# Mutating a minibinder against a DUF1858 domain

The binder covers a mostly helical patch on a DUF1858 domain-containing protein from the Terrabacteria group. Methionine, valine, leucine and phenylalanine give this surface a hydrophobic character, with lysines, glutamines and a glycine-containing loop alongside. The binder is an 82-residue protein with three helices.

Target sequence: MALSVDSKIKVLSKNAEASAIISEYSAGFSTDPQMKMVAGLTLRKLASFPQAAELAEHLDEIDERLKAIEE

Starting binder: SKEEEEAFEELEFMANAVEAKEEEASEEDRKKVKAFKALSKAARKIKKLVEKSKNEERRKKYVKTIRELMREMIEIAEELSN

Predicted starting complex, target first:
Amino acid sequence: MALSVDSKIKVLSKNAEASAIISEYSAGFSTDPQMKMVAGLTLRKLASFPQAAELAEHLDEIDERLKAIEE
Amino acid sequence: SKEEEEAFEELEFMANAVEAKEEEASEEDRKKVKAFKALSKAARKIKKLVEKSKNEERRKKYVKTIRELMREMIEIAEELSN
């Protein structure tokens, strides 16, 4: 199943490869309890938050890497 | 203080998350989103008390209350089906 920045954070956080990629740009992605508040949102939506500027800056790069995951 | 600043930053992240959930909420999830809004509003009111208070012990108690409210929001979030 193809992953992308339009995948839900819940789905991305359960995938080890996706979590590792996203954590490079947002260190607390897989560990911060606050992330449970956004689990039902897409990564693209999370990137719209003022606190997620680094994700937003690299969103296209992240999307390319997520889509390259084979599963 | 640093502890106050960290708590306030976390509160703003959670408030943004509540707004996003409200935009996408199904009818079934609306009660939980309403609970999120109530907790967020309560925490923001207490934040104003921290900003007004010069009593350091009272400010510490208020910050602790804010963190308790945020913890409740996280527990509710685990029950959402989005």

All structures and binding outcomes here are computed, not measured. Each candidate makes one mutation in the best design so far and is compared with it.

## 1. Asparagine 16 to serine

The model suggests that changing asparagine 16 to serine lowers affinity for the target. On binder helix 1, Asn16 rests against target Phe49 and hydrogen-bonds to target Gln51. The serine variant cannot be placed reliably on the target, so the fate of those contacts is unknown. The starting design stays.

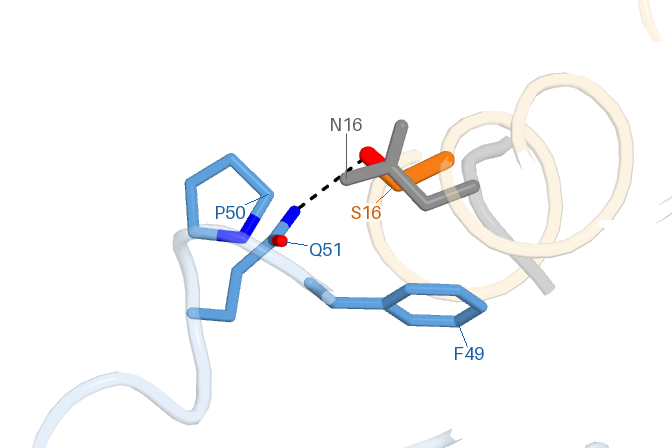
Asparagine 16 to serine, with the old side chain in gray, the new one in orange, and target Phe49, Pro50 and Gln51 in blue. Dashes in these pictures mark polar contacts in a single prediction; a bond that most other predictions lack is treated as absent in the text.

## 2. Phenylalanine 8 to glycine

Were the binder to change phenylalanine 8 to glycine, the predicted result would be weaker binding. Binder Phe8 has no steady contact with the target, and the variant's placement is uncertain, so contacts do not explain the loss. Glycine's flexibility may destabilize helix 1. The mutation is dropped.

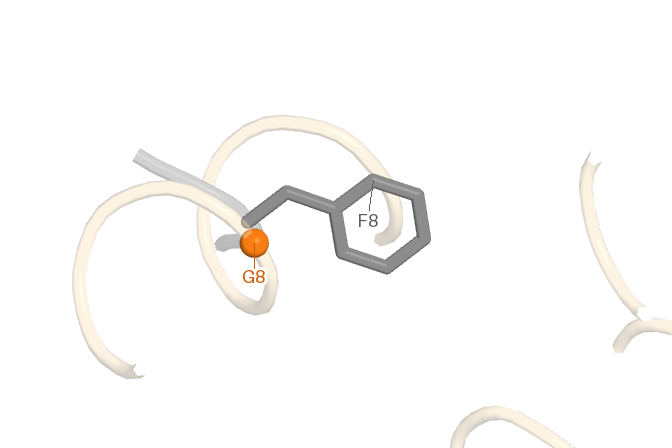
Phenylalanine 8 to glycine, with no target residue near enough to draw.

## 3. Lysine 21 to tryptophan

With lysine 21 changed to tryptophan, the binder is predicted to outbind the best design so far by a wide margin. On helix 1, Lys21 lies against target Met37 and hydrogen-bonds to its backbone. Trp21 keeps that bond but lies against target Gly40 and Leu41. The indole probably suits this loop because it combines a hydrogen-bond donor with a broad, flat face.

Nearby, binder Phe13 gains contact with target Met37, and binder Glu24 with target Leu41 and Lys45. Binder Ala17 eases away from target Met37 and Phe49, and binder Ala20 from target Leu41. The mutation is carried forward.

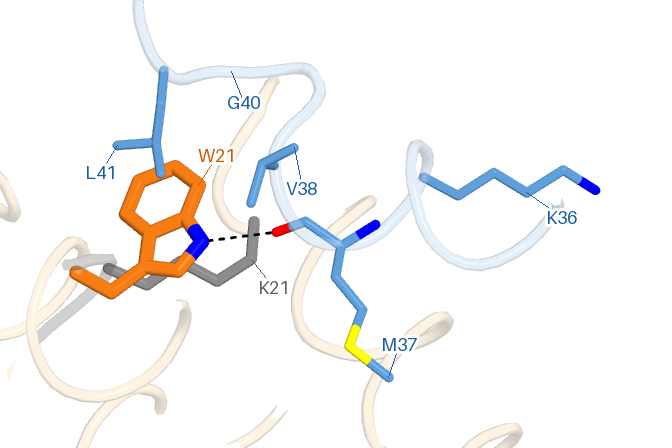
Lysine 21 to tryptophan, beside target Met37, Gly40 and Leu41.

## 4. Methionine 14 to valine

If methionine 14 were changed to valine, predicted binding would be about the same. Both side chains reach from helix 1 to target Met37. Binder Phe13 loses its contact with that methionine, while binder Ala20 meets target Leu41 and the backbone of binder Glu10 bonds to target Gln34. These shifts may offset one another. Met14 stays.

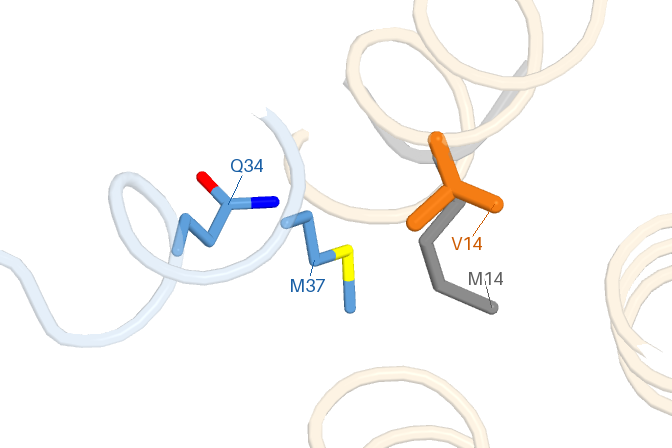
Methionine 14 to valine, beside target Gln34 and Met37.

## 5. Serine 81 to tryptophan

In the serine 81 to tryptophan variant, modelled recognition of the target is far poorer. Ser81, near the end of binder helix 3, hydrogen-bonds to the backbone of target Gly40. Tryptophan bonds instead to the backbone of target Lys36 and presses against target Ala39 and Gly40.

Although some contacts form elsewhere, binder Trp21 and Glu24 lose target Leu41, and binder Phe13 loses target Met37. The bulky ring seems to disturb the seating of helix 1. Ser81 stays.

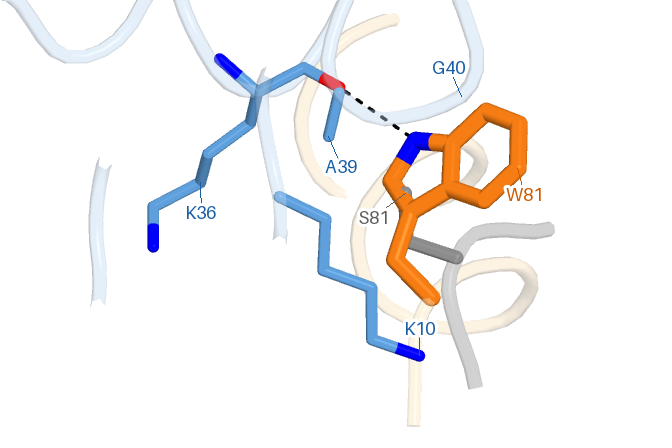
Serine 81 to tryptophan, with the old binder laid onto the new pose near target Lys10, Lys36, Ala39 and Gly40.

## 6. Alanine 17 to threonine

The model suggests that mutating alanine 17 to threonine leaves affinity lower than before. On helix 1, Ala17 only grazes target Met37, Val38 and Phe49. Threonine sits more closely against the first two, and binder Ala20 gains target Leu41, so the contacts alone do not explain the decline. A branched, polar side chain may fit this hydrophobic spot or the helix less well. Ala17 stays.

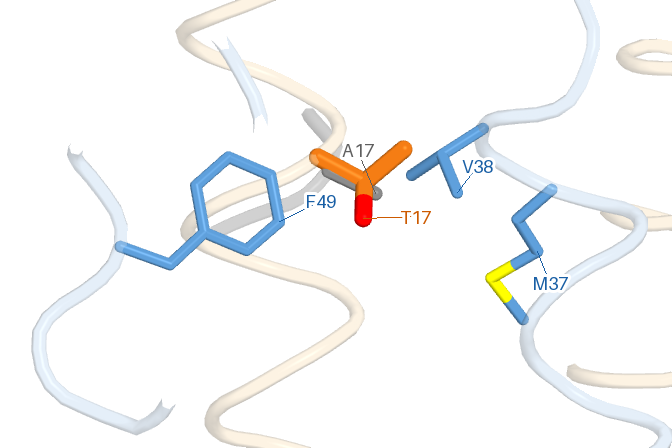
Alanine 17 to threonine, facing target Met37, Val38 and Phe49.

## 7. Isoleucine 74 to aspartate

Were isoleucine 74 changed to aspartate, a large loss of binding would be expected. On helix 3, Ile74 leans on target Lys36 and Met37, whereas aspartate only brushes Met37. Binder Met70 also loses that methionine. A short, charged side chain probably covers this surface poorly, and new contacts from binder Ala17 and Ala20 do not compensate. Ile74 stays.

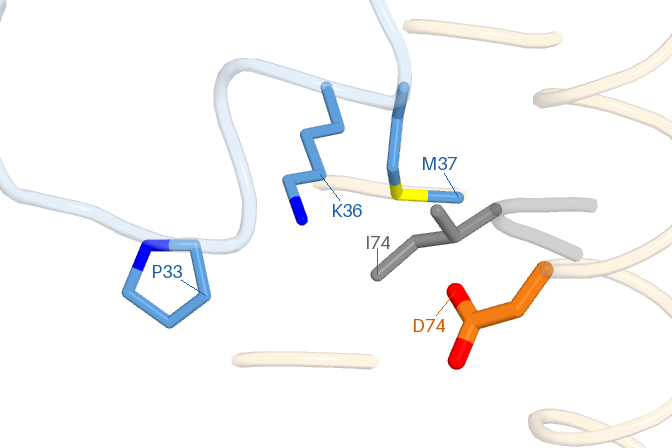
Isoleucine 74 to aspartate, near target Pro33, Lys36 and Met37.

## 8. Tryptophan 21 to leucine

With tryptophan 21 changed to leucine, the binder is predicted to fall far short of the best design so far. Leucine's side chain cannot hydrogen-bond to the backbone of target Met37, and it scarcely reaches that residue or target Leu41. Binder Glu24 also loses target Leu41 and its salt bridge to target Lys45. Despite gains elsewhere, leucine appears too small to cover the loop. Trp21 stays.

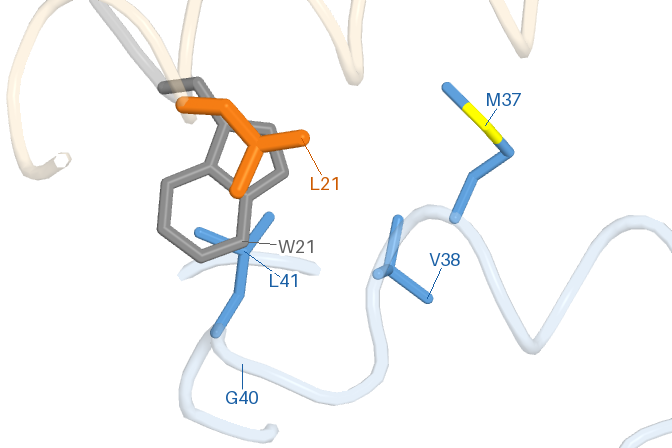
Tryptophan 21 to leucine, beside target Met37, Val38, Gly40 and Leu41.

## 9. Phenylalanine 13 to glycine

If phenylalanine 13 were changed to glycine, predicted binding would be severely compromised. From helix 1, Phe13 nestles among target Gln34, Met37, Val38, Leu46 and Phe49. Without it, the model finds no dependable arrangement of the complex. Glycine probably empties a central hydrophobic site and may also loosen the helix. Phe13 stays.

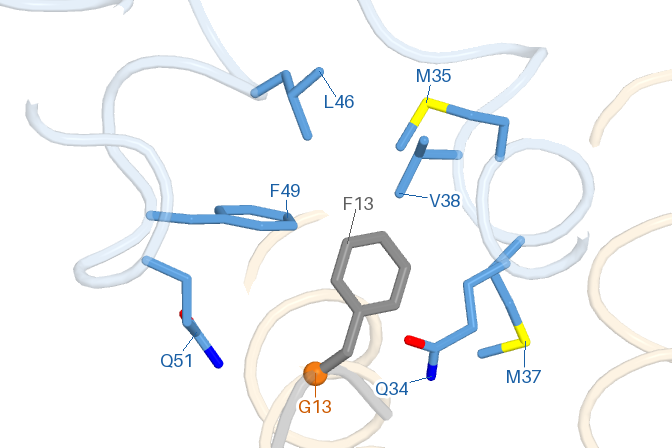
Phenylalanine 13 to glycine, among target Gln34, Met37, Val38, Leu46 and Phe49.

## 10. Alanine 17 to phenylalanine

In the alanine 17 to phenylalanine variant, computed recognition of the target is much poorer. Binder Ala17 sits just within reach of target Met37, Val38 and Phe49, and the variant has no reliable placement to inspect. Together with the threonine result, this suggests there is little room for a larger side chain. Ala17 stays.

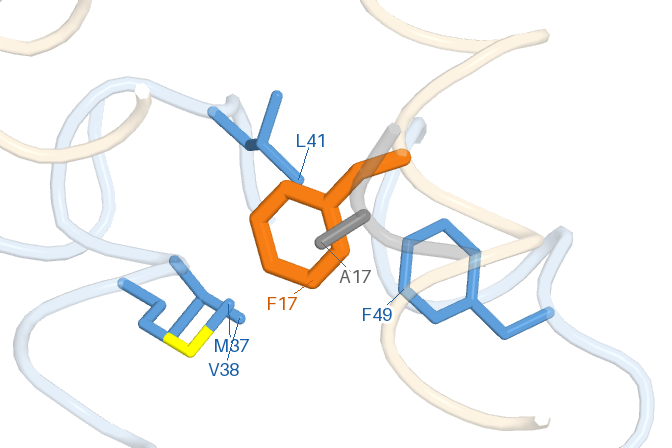
Alanine 17 to phenylalanine, facing target Met37, Val38, Leu41 and Phe49.

## 11. Tryptophan 21 to phenylalanine

The model suggests that changing tryptophan 21 to phenylalanine leaves affinity far lower. The new ring still covers target Gly40 and Leu41 and adds Val38, but it has no donor for the backbone of target Met37. Binder Glu24 again loses target Leu41 and the salt bridge to target Lys45. Aromatic packing alone seems insufficient, and Trp21 stays.

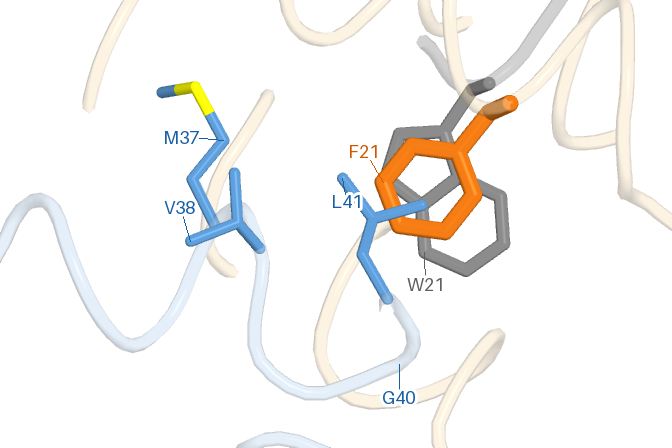
Tryptophan 21 to phenylalanine, beside target Met37, Val38, Gly40 and Leu41.

## 12. Serine 81 to glutamine

Were serine 81 changed to glutamine, the predicted result would be a large loss of binding. Glutamine keeps serine's bond to the backbone of target Gly40, adds bonds to the backbones of target Lys36 and Ala39, and rests on the loop. Its own backbone bonds to target Lys10.

However, binder Phe13 and Met70 lose target Met37, and binder Glu24 loses its salt bridge to target Lys45. As with tryptophan here, local gains seem to come at the expense of the wider fit. Ser81 stays.

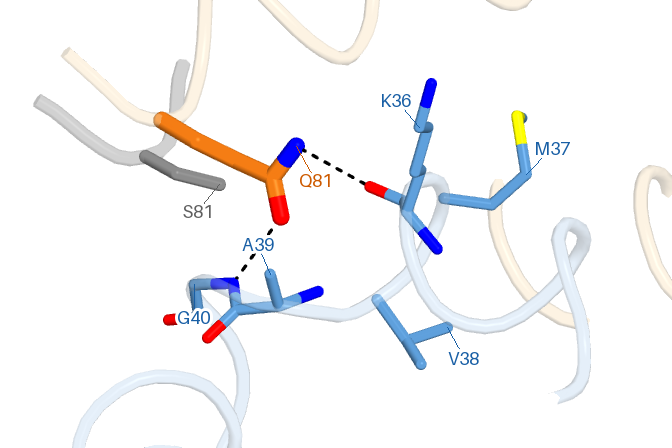
Serine 81 to glutamine, alongside target Lys36 through Gly40.

## 13. Asparagine 16 to serine

With asparagine 16 changed to serine, the binder is predicted to outbind the best design so far. Serine preserves both the contact with target Phe49 and the hydrogen bond to target Gln51. The backbone of binder Glu12 gains a bond to that glutamine, while binder Ile74 loses target Met37. The smaller side chain may let the glutamine settle closer to helix 1.

The same mutation fares worse in candidate 1, where the binder still has Lys21. Trp21 may steady the complex enough for serine to help. Ser16 is carried forward.

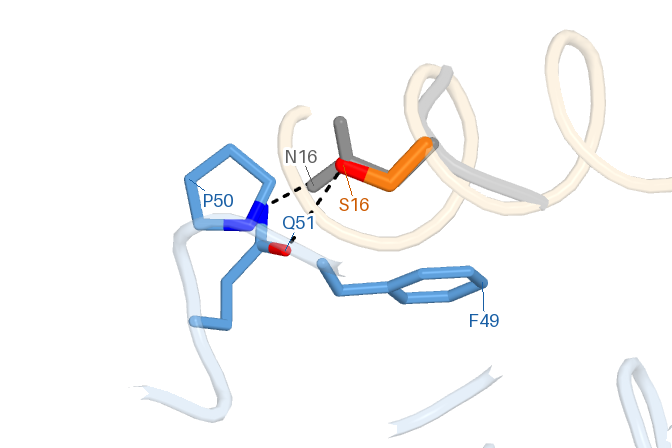
Asparagine 16 to serine, beside target Phe49, Pro50 and Gln51.

## 14. Valine 33 to isoleucine

If valine 33 were changed to isoleucine, binding would be expected to suffer. Neither side chain on binder helix 2 makes steady contact with the target, and binder Ala17 and Ile74 both gain target Met37. The contacts do not explain the loss, though the extra bulk might alter how the binder's helices fit together. Val33 stays.

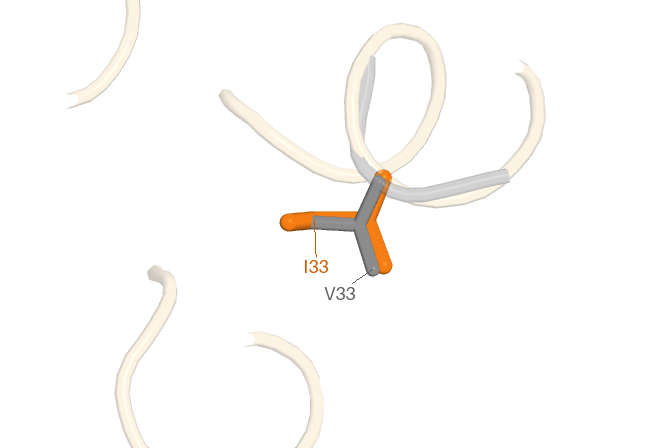
Valine 33 to isoleucine, with no target residue near enough to draw.

## 15. Tryptophan 21 to leucine

In the tryptophan 21 to leucine variant, now alongside Ser16, predicted recognition is poorer. Leucine again only skims target Met37 and Leu41, giving up tryptophan's hydrogen bond and loop coverage. Binder Ser81 also loses its bonds to target Lys10 and Gly40. The preference for tryptophan holds in both backgrounds, and Trp21 stays.

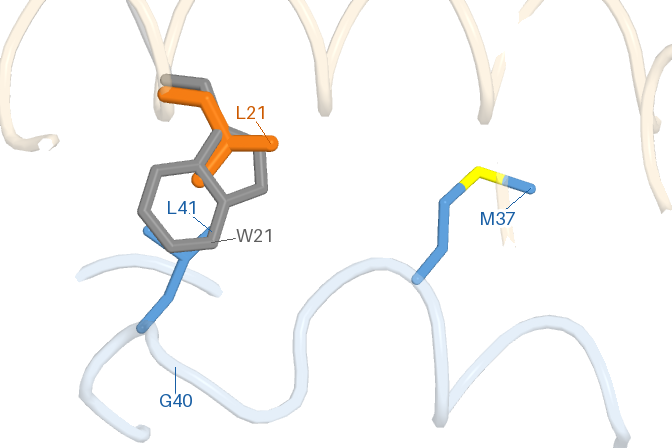
Tryptophan 21 to leucine, near target Met37, Gly40 and Leu41.

## 16. Methionine 14 to glutamine

The model suggests that changing methionine 14 to glutamine leaves affinity about where it is. Glutamine takes over the contact with target Met37, which loses binder Phe13 and Met70 but gains binder Ile74. Binder Glu10 and Ala17 also pick up target Gln34 and Phe49, respectively. As with valine, the position appears tolerant. Met14 stays.

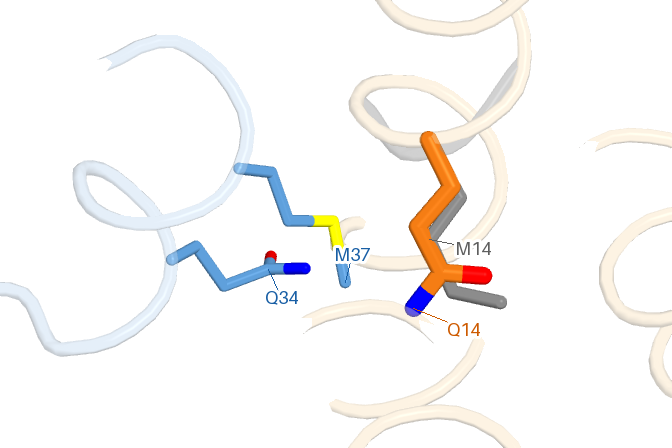
Methionine 14 to glutamine, beside target Gln34 and Met37.

## 17. Glutamate 12 to lysine

Were glutamate 12 changed to lysine, essentially no change in binding would be expected. This helix 1 position bonds to target Gln51 through its backbone in both cases, which probably explains why reversing the side-chain charge matters little. Glu12 stays.

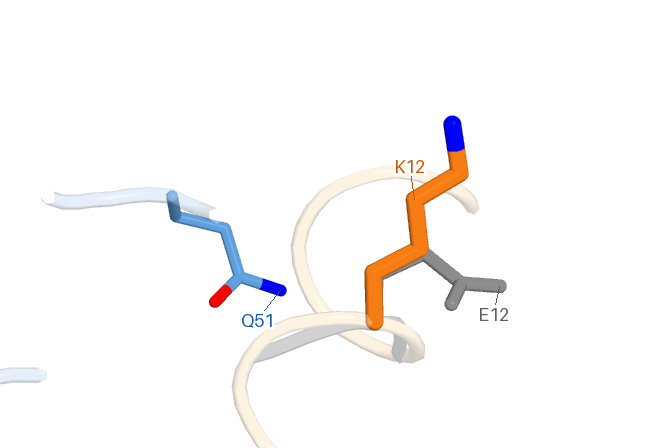
Glutamate 12 to lysine, beside target Gln51.

## The resulting design and what the target wants

The best design overall carries lysine 21 to tryptophan and asparagine 16 to serine. It is predicted to bind far better than the starting binder, and its interface is modelled with confidence.

Final binder: SKEEEEAFEELEFMASAVEAWEEEASEEDRKKVKAFKALSKAARKIKKLVEKSKNEERRKKYVKTIRELMREMIEIAEELSN

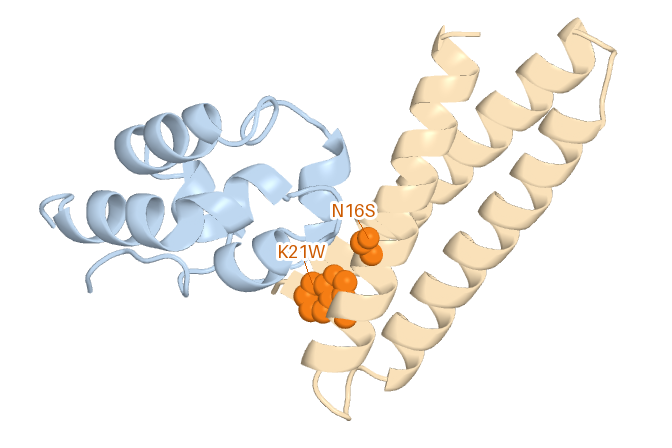
The whole final complex, with the target in pale blue, the binder in pale orange, and the mutated side chains Ser16 and Trp21 as orange spheres.

The predictions favor a binder anchored by aromatic side chains on helix 1. Binder Phe13 fills the hydrophobic patch around target Val38, Leu46 and Phe49. Binder Trp21 covers target Gly40 and Leu41 while bonding to the backbone of target Met37, a combination that lysine, leucine and phenylalanine do not reproduce. Binder position 74 favors hydrophobic isoleucine over aspartate beside target Lys36.

Small side chains are favored around these anchors: alanine at binder position 17, serine at 81 and, once Trp21 is present, serine at 16. Positions 12 and 14 tolerate the substitutions tried. In the final model, binder Phe36, Met70, Met73 and Ala77 surround target Met37, and binder Glu23 and Glu24 form salt bridges with target Lys45, though no candidate tests these positions directly.

The predictions argue against shrinking the aromatic anchors, enlarging binder positions 17 or 81, and introducing glycine at 8 or isoleucine at 33, even though those last two lie outside the interface. They favor preserving the fit of the whole surface over adding contacts at any one spot.